Antibody variants against an actinomycete acyl carrier protein

The target was an acyl carrier protein from Actinomycetes, a member of the family of small proteins that carry growing acyl chains during biosynthesis.

Target sequence: MTQTIDTAAQDRTIATVREALADVLERELPDLGGDARLFDDYGLDSTGVLDLLMRLEEAFDVEFDTEELEMHHFATVRTLADYVAAAASA

Its binding site was largely helical, with hydrophobic side chains lying among acidic ones. The binder was an antibody Fv, made of a heavy-chain and a light-chain variable domain.

Starting design: VH: QVQLQQSGPRLVRPSQTLSLTCAISGDSITASDRLWSWIRQSPSRGLEWLGRTNYISEWNNYYAVSVKSRITVNPDTSRNQFTLQLNSVTPEDTALYYCARELLGPLALLVIDYWGQGTLVTVSS VL: QSALTQPASVSGSPGQSITISCTGTSSDAKETARPSWYQQHPDKAPKVLLYDNTKRASGVSSRFSGSKSGNTASLTISGLQAEDQADYHCSSLKTLSKWVFGGGTKLTVL

Modelled complex:
Amino acid sequence: MTQTIDTAAQDRTIATVREALADVLERELPDLGGDARLFDDYGLDSTGVLDLLMRLEEAFDVEFDTEELEMHHFATVRTLADYVAAAASA
Amino acid sequence: QVQLQQSGPRLVRPSQTLSLTCAISGDSITASDRLWSWIRQSPSRGLEWLGRTNYISEWNNYYAVSVKSRITVNPDTSRNQFTLQLNSVTPEDTALYYCARELLGPLALLVIDYWGQGTLVTVSS
Amino acid sequence: QSALTQPASVSGSPGQSITISCTGTSSDAKETARPSWYQQHPDKAPKVLLYDNTKRASGVSSRFSGSKSGNTASLTISGLQAEDQADYHCSSLKTLSKWVFGGGTKLTVL
């Protein structure tokens, strides 16, 4: 059974992730949608990853588990938003 | 070779502010993937990470909960150094204080790889 | 009290292997997330030996190795030498960018 995700909640989470990413990169982001790749399309680097995660912890009032972070969580804006939404619901 | 050189007073009276300086040589305080921290050590509590400052497009500070109401870590880019200020000290703040560099790796991995020589600060009347 | 529990002391003879444990206060394995180990000789600053559980810092002998099982991280020192006599500290990055340390272990080489 395919799990149904609330599209409006997902869109709000994606928007928040994009806003934090824009702050980290200090620029407006082209609207490439939720499948935009964080490293390849937006040029995120390792210091940007730390900054982004800290901003997201504050925005969603969560604490990320450092041992559960994996590269696939940072593949796209959507995958990061899904990870953050899951952490916020736990 | 990276070296962290500490300076500051060794005796501070209760209720006053403890201030220490860490001068960096062989590296730049604004270099990417670097975070600059203070750690203290006492017989009763062992090693205790206090907080850090780092430059990621702007200066960011992060502090241990136990001290966050009293601590400030300030960078000084013109002198390539950073400072610790700990307000309202008590004798329980007596400790050996170290500055340190943290290196940032992938997925927010951190390692503390260089330490200053240490400064023993006594808080006493 | 330290968030991570280490034995206060351990001892061994030259050539032997010893293991120093570092255990969180609950059954949550994340209390020892991404453990690091530091060696500290008397009157010296700590020096990192291992980070991210098993990765050795530059220049650190392969006699030092790390492992983790559940909420316990372990440092193993094989082929003990007199210069290994020091204090050893563990640390964890349980939450993003916040370090917690164990109480430290004094190693005596007899």
């Amino acid at each position: 059974m395919t799990q149904t995700i609330d599209t409006a909640a997902q869109d709000r989470t994606i928007a928040t992730v994009r806003e934090a990413l824009a702050d980290v990169l200090e620029r407006e982001l082209p609207d490439l949608g939720g499948d935009a790749r964080l490293f390849d399309d937006y040029g995120l680097d390792s210091t940007g990853v730390l900054d982004l995660l800290m901003r997201l912890e504050e925005a969603f009032d969560v604490e990320f588990d450092t041992e559960e972070l994996e590269m696939h969580h940072f593949a796209t804006v959507r995958t990061l938003a899904d990870y953050v939404a899951a952490a916020a619901s736990a | 070779q990276v070296q962290l050189q500490q300076s500051g007073p060794r005796l501070v009276r209760p209720s006053q502010t403890l201030s220490l300086t860490c001068a960096i040589s062989g590296d730049s305080i604004t270099a990417s993937d670097r975070l600059w921290s203070w750690i203290r050590q006492s017989p009763s509590r062992g090693l205790e990470w206090l907080g850090r400052t780092n430059y990621i497009s702007e200066w960011n500070n992060y502090y241990a909960v136990s001290v966050k109401s009293r601590i400030t870590v300030n960078p000084d880019t013109s002198r390539n150094q950073f400072t610790l200020q700990l307000n309202s000290v008590t004798p329980e703040d007596t400790a050996l204080y170290y500055c340190a560099r943290e290196l940032l790796g992938p997925l927010a991995l951190l390692v503390i790889d260089y330490w200053g020589q240490g400064t023993l600060v006594t808080v006493s009347s | 009290q330290s968030a991570l529990t280490q034995p206060a002391s351990v001892s061994g003879s030259p050539g032997q292997s010893i293991t120093i444990s570092c255990t969180g206060t609950s059954s949550d394995a994340k209390e020892t997330a991404r453990p690091s180990w530091y060696q500290q000789h008397p009157d010296k600053a700590p020096k990192v030996l291992l980070y991210d559980n098993t990765k050795r810092a530059s220049g650190v002998s392969s006699r030092f190795s790390g492992s983790k099982s559940g909420n316990t991280a372990s440092l193993t020192i094989s082929g003990l030498q007199a210069e290994d006599q020091a204090d050893y500290h563990c640390s964890s990055l349980k939450t993003l960018s916040k370090w917690v340390f164990g109480g430290g272990t004094k190693l005596t080489v007899l």

Residues are numbered sequentially along each chain, not by an antibody convention. Every structure and outcome described here was computed, and none has been tested in the laboratory.

In the starting model, heavy-chain Leu104 and light-chain Leu96 met target Leu50, heavy-chain Tyr62 rested on target Met54, and heavy-chain Leu107 reached target Met71 and Phe74. The light-chain loops also faced the target's acidic stretch from Glu63 to Glu67. Each round made one substitution in the best design so far, called the reference, and was compared with it.

Round 1. Changing heavy-chain leucine 107 to phenylalanine, in CDR-H3, was predicted to be very harmful. The leucine had nestled against target Glu70, Met71 and Phe74, whereas the variant could not be placed on the target with confidence. Both side chains are hydrophobic, so shape was the likelier problem: a broad, rigid ring may not fit where a branched aliphatic group did. Leucine was retained.

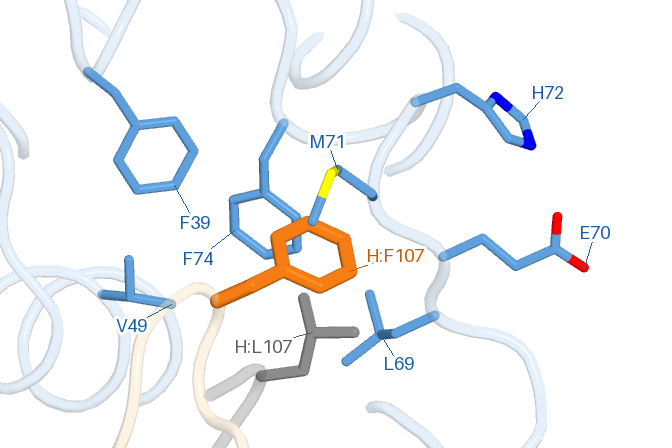
Heavy-chain leucine 107 (gray) to phenylalanine (orange), with target residues in blue, including Glu70, Met71 and Phe74. Throughout, dashed lines are the polar contacts of just the one model drawn; the text counts only contacts that most of the models share.

Round 2. The substitution of light-chain aspartate 28 to glutamate, in CDR-L1, ranked higher and gave the new reference. It preserved the negative charge and lengthened the side chain by a methylene group. Neither residue touched the target consistently, and nearby light-chain Lys30 lost its contact with target Asp65. The contacts did not explain the gain, although an adjustment of the loop was one possibility.

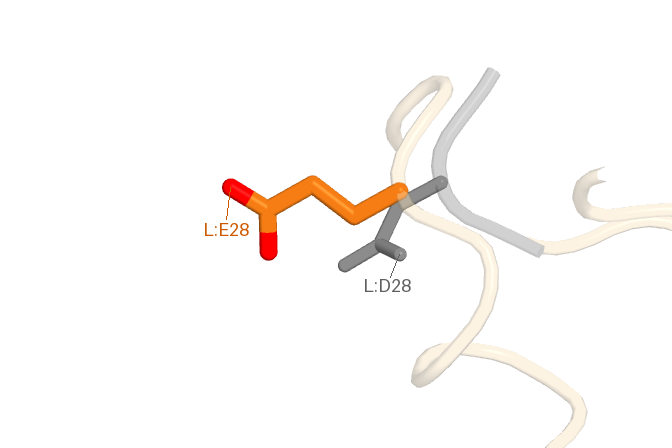
Light-chain aspartate 28 to glutamate, with no target residue near enough to show.

Round 3. With heavy-chain leucine 107 changed to histidine, the design ranked far lower and was set aside. In the reference, this CDR-H3 leucine lay against target Leu69, Glu70, Met71 and Phe74; with histidine, no reliable complex emerged. Imidazole is flat and polar, a poor match for these mostly nonpolar neighbours. Together with the phenylalanine result, this suggested that the spot suited an aliphatic side chain better than a ring.

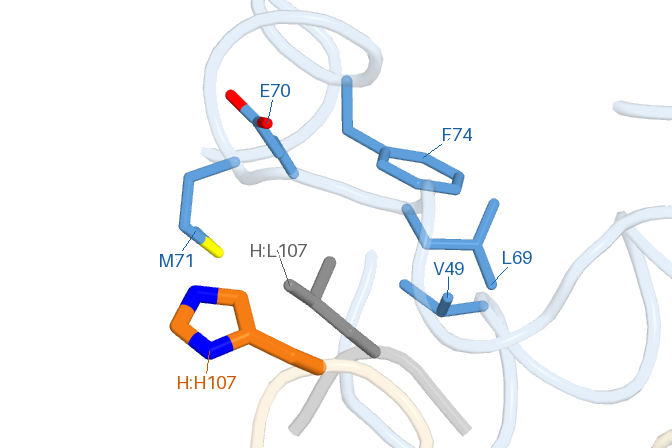
Heavy-chain leucine 107 to histidine, overlaid on the earlier design's pose, with target Leu69, Glu70, Met71 and Phe74.

Round 4. The variant taking heavy-chain serine 57 to tyrosine, in CDR-H2, underperformed in silico and was not kept. Serine had hydrogen-bonded to target Glu26, while tyrosine leaned on target Leu25 instead. Heavy-chain Glu58 now touched target Glu26, heavy-chain Tyr62 hydrogen-bonded to target Asp51, and light-chain Leu96 met target Leu50. However, the backbone hydrogen bond from light-chain Leu93 to target Thr66 disappeared. The bulky ring seemingly shifted the interface, and the new contacts may not have repaid the lost ones.

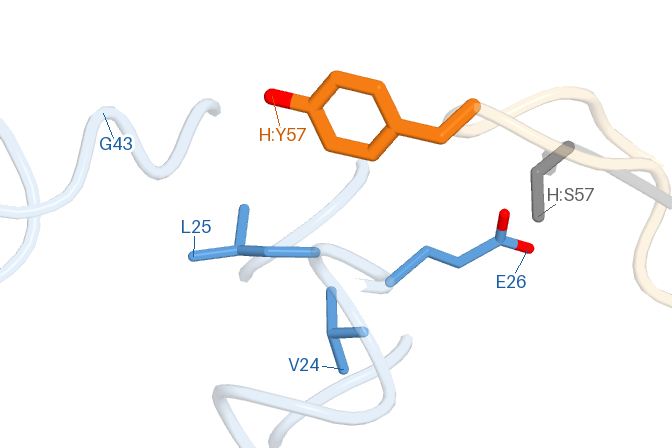
Heavy-chain serine 57 to tyrosine, beside target Val24, Leu25, Glu26 and Gly43.

Round 5. Changing heavy-chain leucine 35 to aspartate, in CDR-H1, gave a design predicted to bind much more weakly, so the reference stood. Leucine had only grazed target Leu50, yet the variant had no dependable binding orientation. A carboxylate beside a hydrophobic patch would be costly to strip of water, and the leucine may also have supported the surrounding antibody loops.

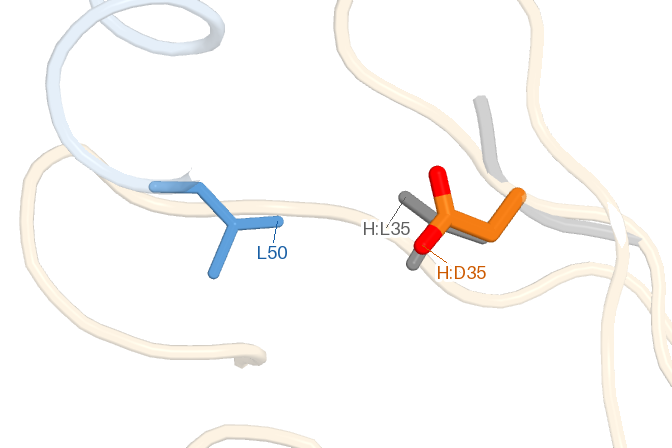
Heavy-chain leucine 35 to aspartate, superimposed on the earlier design's pose, with target Leu50.

Round 6. The modelled interface deteriorated sharply on changing heavy-chain alanine 108 to phenylalanine, in CDR-H3. The alanine methyl group had been just within reach of target Val49, Leu50 and Leu53, and with phenylalanine the placement of the antibody became uncertain. Light contact with hydrophobic residues need not mean that a cavity is available, and here there was probably too little room for a ring. Alanine stayed.

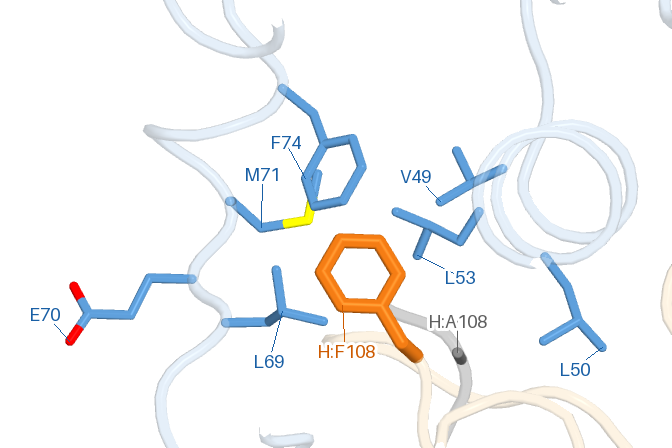
Heavy-chain alanine 108 to phenylalanine, among target residues including Val49, Leu50 and Leu53.

Round 7. The substitution of light-chain lysine 94 to asparagine, in CDR-L3, ranked far lower and was dropped. Lysine had made only glancing contact with target Phe64 and Thr66, and the variant yielded no trustworthy complex. Such slight contacts hardly accounted for so large a loss. One plausible reading was that a long, positively charged side chain helped attract this acidic part of the target, which a short neutral amide could not do.

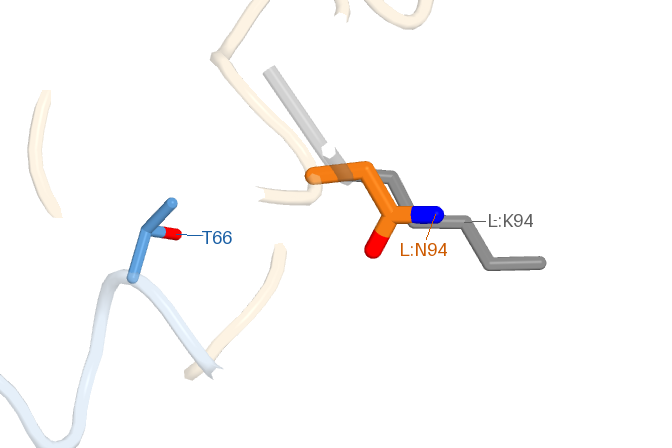
Light-chain lysine 94 to asparagine, near target Thr66.

Round 8. Changing heavy-chain serine 32 to alanine, in CDR-H1, was predicted to be harmless, but it brought no advantage and was not adopted. Neither residue had a lasting contact with the target, so the hydroxyl appeared dispensable. Elsewhere, light-chain Lys30 met target Asp65 and light-chain Leu96 met target Leu50, while heavy-chain Leu107 drew away from target Leu69, with no evident net effect.

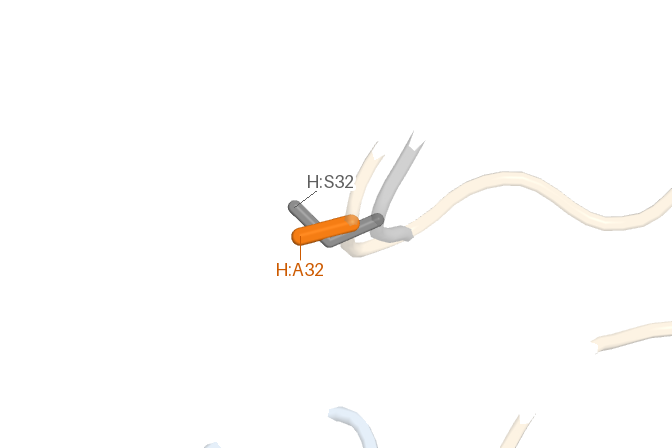
Heavy-chain serine 32 to alanine, with no target residue within drawing distance.

Round 9. With light-chain threonine 32 changed to lysine, in CDR-L1, the design was predicted to bind much more tightly and became the reference. Threonine had merely brushed target Glu67. The longer lysine lay along target Glu70 and formed a salt bridge with it. Heavy-chain Ile56 also gained contact with target Leu50, heavy-chain Asn60 reached target Met54, and light-chain Ser92 hydrogen-bonded to target Glu67. In exchange, light-chain Arg34 lost its packing against target Thr66 and its backbone hydrogen bond to target Glu67, and light-chain Lys68 lost its salt bridge to that glutamate. The new charge pair probably drove the gain, perhaps helped by the wider resettling.

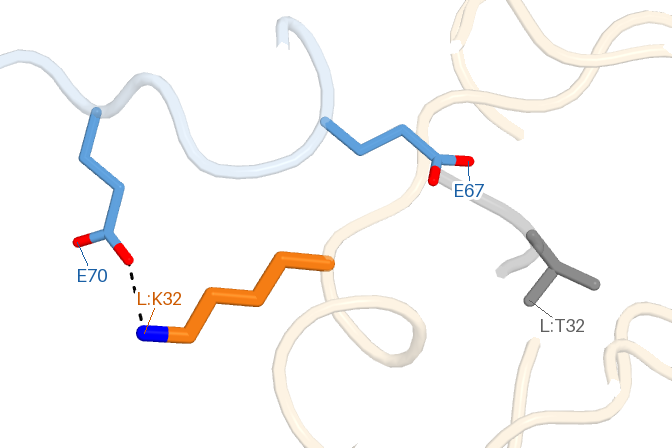
Light-chain threonine 32 to lysine, with the old binder overlaid on the new pose, beside target Glu67 and Glu70.

Round 10. The substitution of light-chain alanine 29 to isoleucine, also in CDR-L1, ranked about level with the reference and was not carried forward. Alanine had no regular partner on the target, and isoleucine only skimmed target Glu67. Light-chain Lys30 gained a salt bridge to target Glu68, and heavy-chain Ile56 gained contact with target Met54, showing that added contacts do not always raise a design's rank.

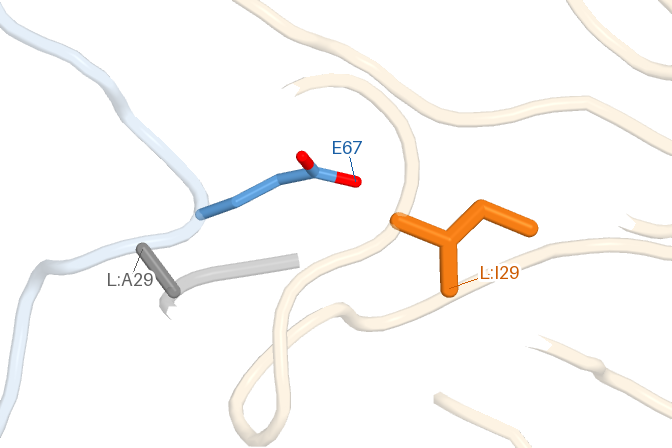
Light-chain alanine 29 to isoleucine, with the old binder placed on the new pose, near target Glu67.

Round 11. Changing light-chain alanine 29 to arginine made little difference in silico, and the reference was unchanged. Like alanine, arginine did not engage the target steadily. In contrast to light-chain Lys32 in the same loop, it found no acidic partner, which suggested that the placement of a positive charge mattered more than its mere presence.

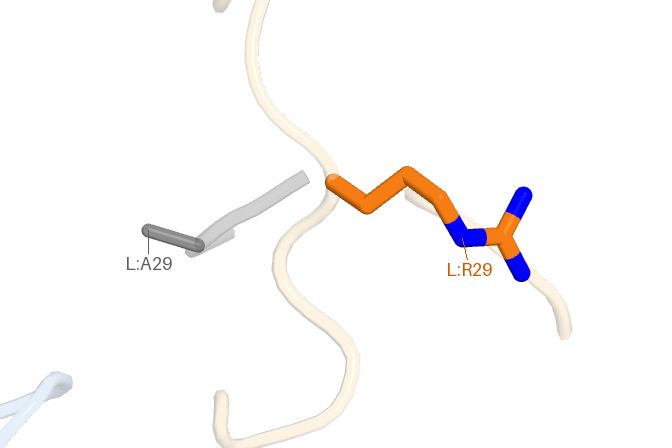
Light-chain alanine 29 to arginine, with the old binder overlaid on the new pose and no target residue close enough to appear.

Round 12. The modelled interface neither improved nor deteriorated appreciably on changing light-chain alanine 29 to tryptophan, and alanine was again kept. Even the large indole ring made only marginal contact with target Glu67. Since small, branched, charged and aromatic residues all fared alike, this position probably lay at the rim of the interface, with room to spare.

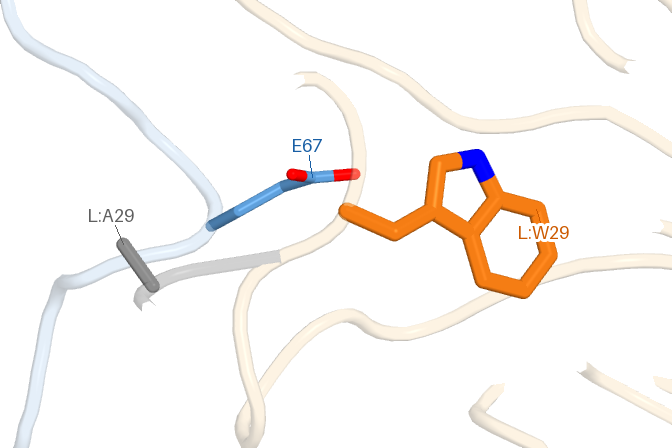
Light-chain alanine 29 to tryptophan, with the old binder superimposed on the new pose, near target Glu67.

Round 13. The substitution of light-chain serine 92 to aspartate, in CDR-L3, was predicted to be harmless, though not helpful, and was not retained. Serine's hydrogen bond to target Glu67 gave way to a negative charge close to that same glutamate. Such a trade would ordinarily be unfavorable, and the contacts did not reveal why it was tolerated.

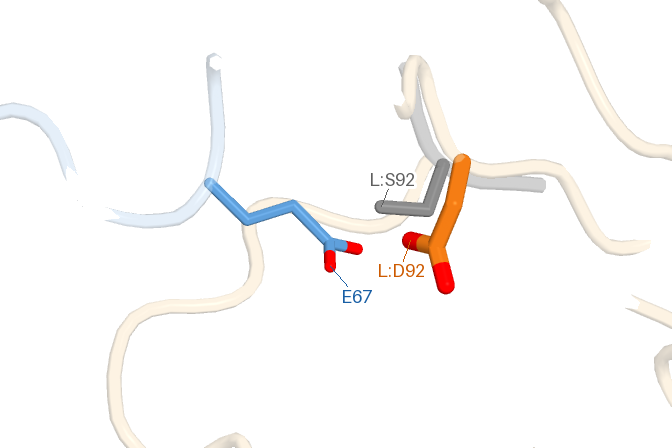
Light-chain serine 92 to aspartate, beside target Glu67.

Round 14. The variant taking light-chain leucine 96 to valine, in CDR-L3, underperformed badly in silico and was discarded. Leucine had rested against target Leu50 and Thr66, but with valine no convincing bound arrangement was found. Valine is shorter by a carbon and branches closer to the backbone, so it may have been unable to reach across those residues. Hydrophobic character alone was apparently insufficient.

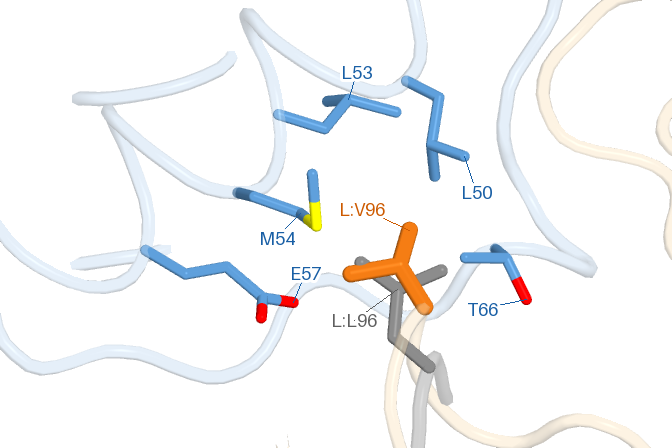
Light-chain leucine 96 to valine, with target Leu50, Leu53, Met54, Glu57 and Thr66.

Round 15. Changing heavy-chain leucine 107 to lysine produced a design that ranked far lower, leaving the reference in place. Leucine had contacted target Glu70, Met71 and Phe74, whereas lysine kept only Met71 and made no salt bridge to Glu70. Heavy-chain Ile56 gained contact with target Met54, and target Ser46 gained packing from heavy-chain Leu104 and a backbone hydrogen bond from heavy-chain Gly105, but these did not compensate. As with phenylalanine and histidine, the likely cause was the loss of leucine's compact, nonpolar fit.

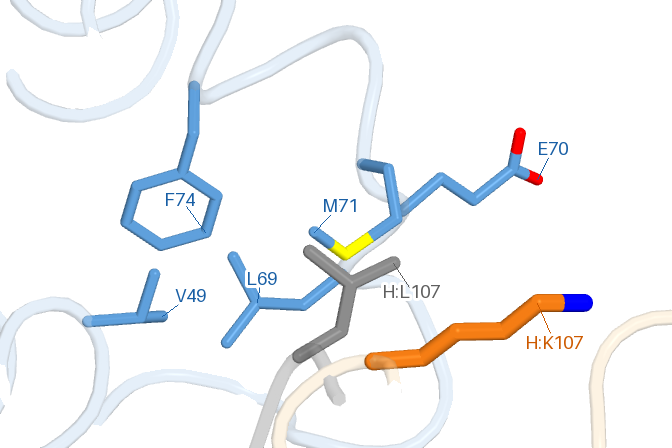
Heavy-chain leucine 107 to lysine, among target residues including Glu70, Met71 and Phe74.

Round 16. With light-chain serine 97 changed to asparagine, in CDR-L3, predicted binding was about the same, and serine was kept. Both residues hydrogen-bonded to target Glu63. A side-chain amide, like a hydroxyl, can donate a hydrogen bond to a carboxylate, which plausibly made the two interchangeable here.

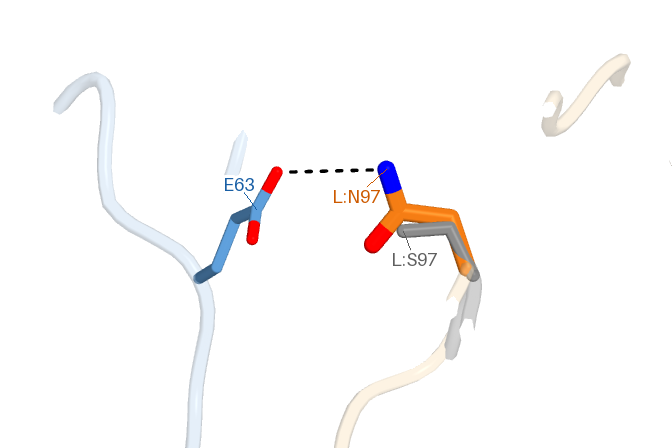
Light-chain serine 97 to asparagine, beside target Glu63.

Round 17. The substitution of light-chain serine 97 to histidine was predicted to be harmful and was not adopted. Histidine hydrogen-bonded to target Glu57 in place of Glu63, and light-chain Leu93 lost its packing against target Thr66. The ring may have been too bulky to keep the geometry available to serine and asparagine, disturbing the neighbouring part of CDR-L3.

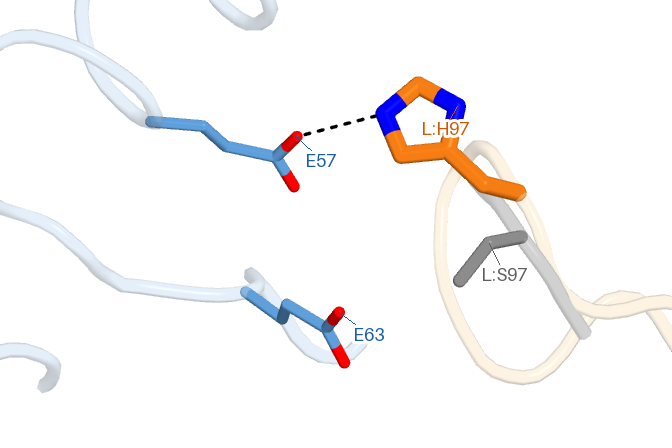
Light-chain serine 97 to histidine, with target Glu57 and Glu63.

The best design overall was the reference established in round 9, which ranked far higher than the start and had a confidently predicted interface. It carried two light-chain substitutions, aspartate 28 to glutamate and threonine 32 to lysine.

Final design: VH: QVQLQQSGPRLVRPSQTLSLTCAISGDSITASDRLWSWIRQSPSRGLEWLGRTNYISEWNNYYAVSVKSRITVNPDTSRNQFTLQLNSVTPEDTALYYCARELLGPLALLVIDYWGQGTLVTVSS VL: QSALTQPASVSGSPGQSITISCTGTSSEAKEKARPSWYQQHPDKAPKVLLYDNTKRASGVSSRFSGSKSGNTASLTISGLQAEDQADYHCSSLKTLSKWVFGGGTKLTVL

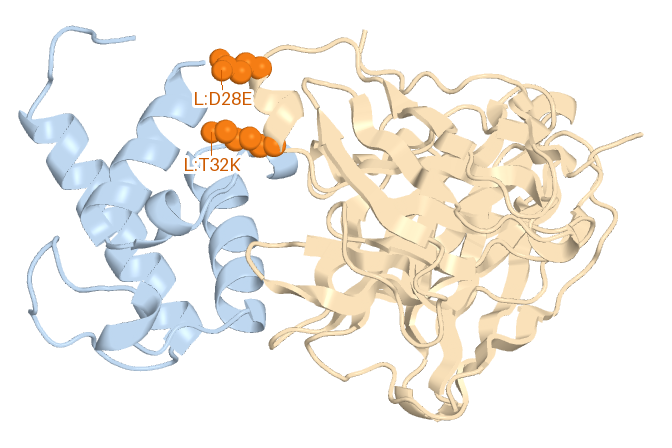
The whole final complex, with the target in pale blue, the binder in pale orange and the side chains that differ from the start as orange spheres.

Taken together, the predictions favored closely fitted aliphatic residues over the target's hydrophobic surface. Heavy-chain Leu107 lay against target Met71 and Phe74, while light-chain Leu96 and heavy-chain Leu35 met target Leu50. Every replacement tried for these leucines ranked far lower, as did enlarging heavy-chain Ala108 to phenylalanine. Heavy-chain Ile56, Asn60, Tyr62 and Leu104 completed the cover over target Leu50 and Met54, but were never varied.

Along the target's acidic stretch, the predictions favored lysines that could reach a partner: in the final model, light-chain Lys32 paired with target Glu70, and light-chain Lys94 with target Glu67. The untested light-chain Lys30 bridged to target Asp65 and Glu67. Small hydrogen-bond donors were preferred at light-chain position 97, facing target Glu63, and serine outranked tyrosine at heavy-chain position 57. Glutamate was favored at light-chain position 28 for no clear reason, while light-chain positions 29 and 92 and heavy-chain position 32 tolerated what was tried. The changes to avoid, on these predictions, were rings, charges or shorter side chains in place of the fitted leucines, bulky rings at heavy-chain positions 57 and 108 or light-chain position 97, and the loss of light-chain Lys94.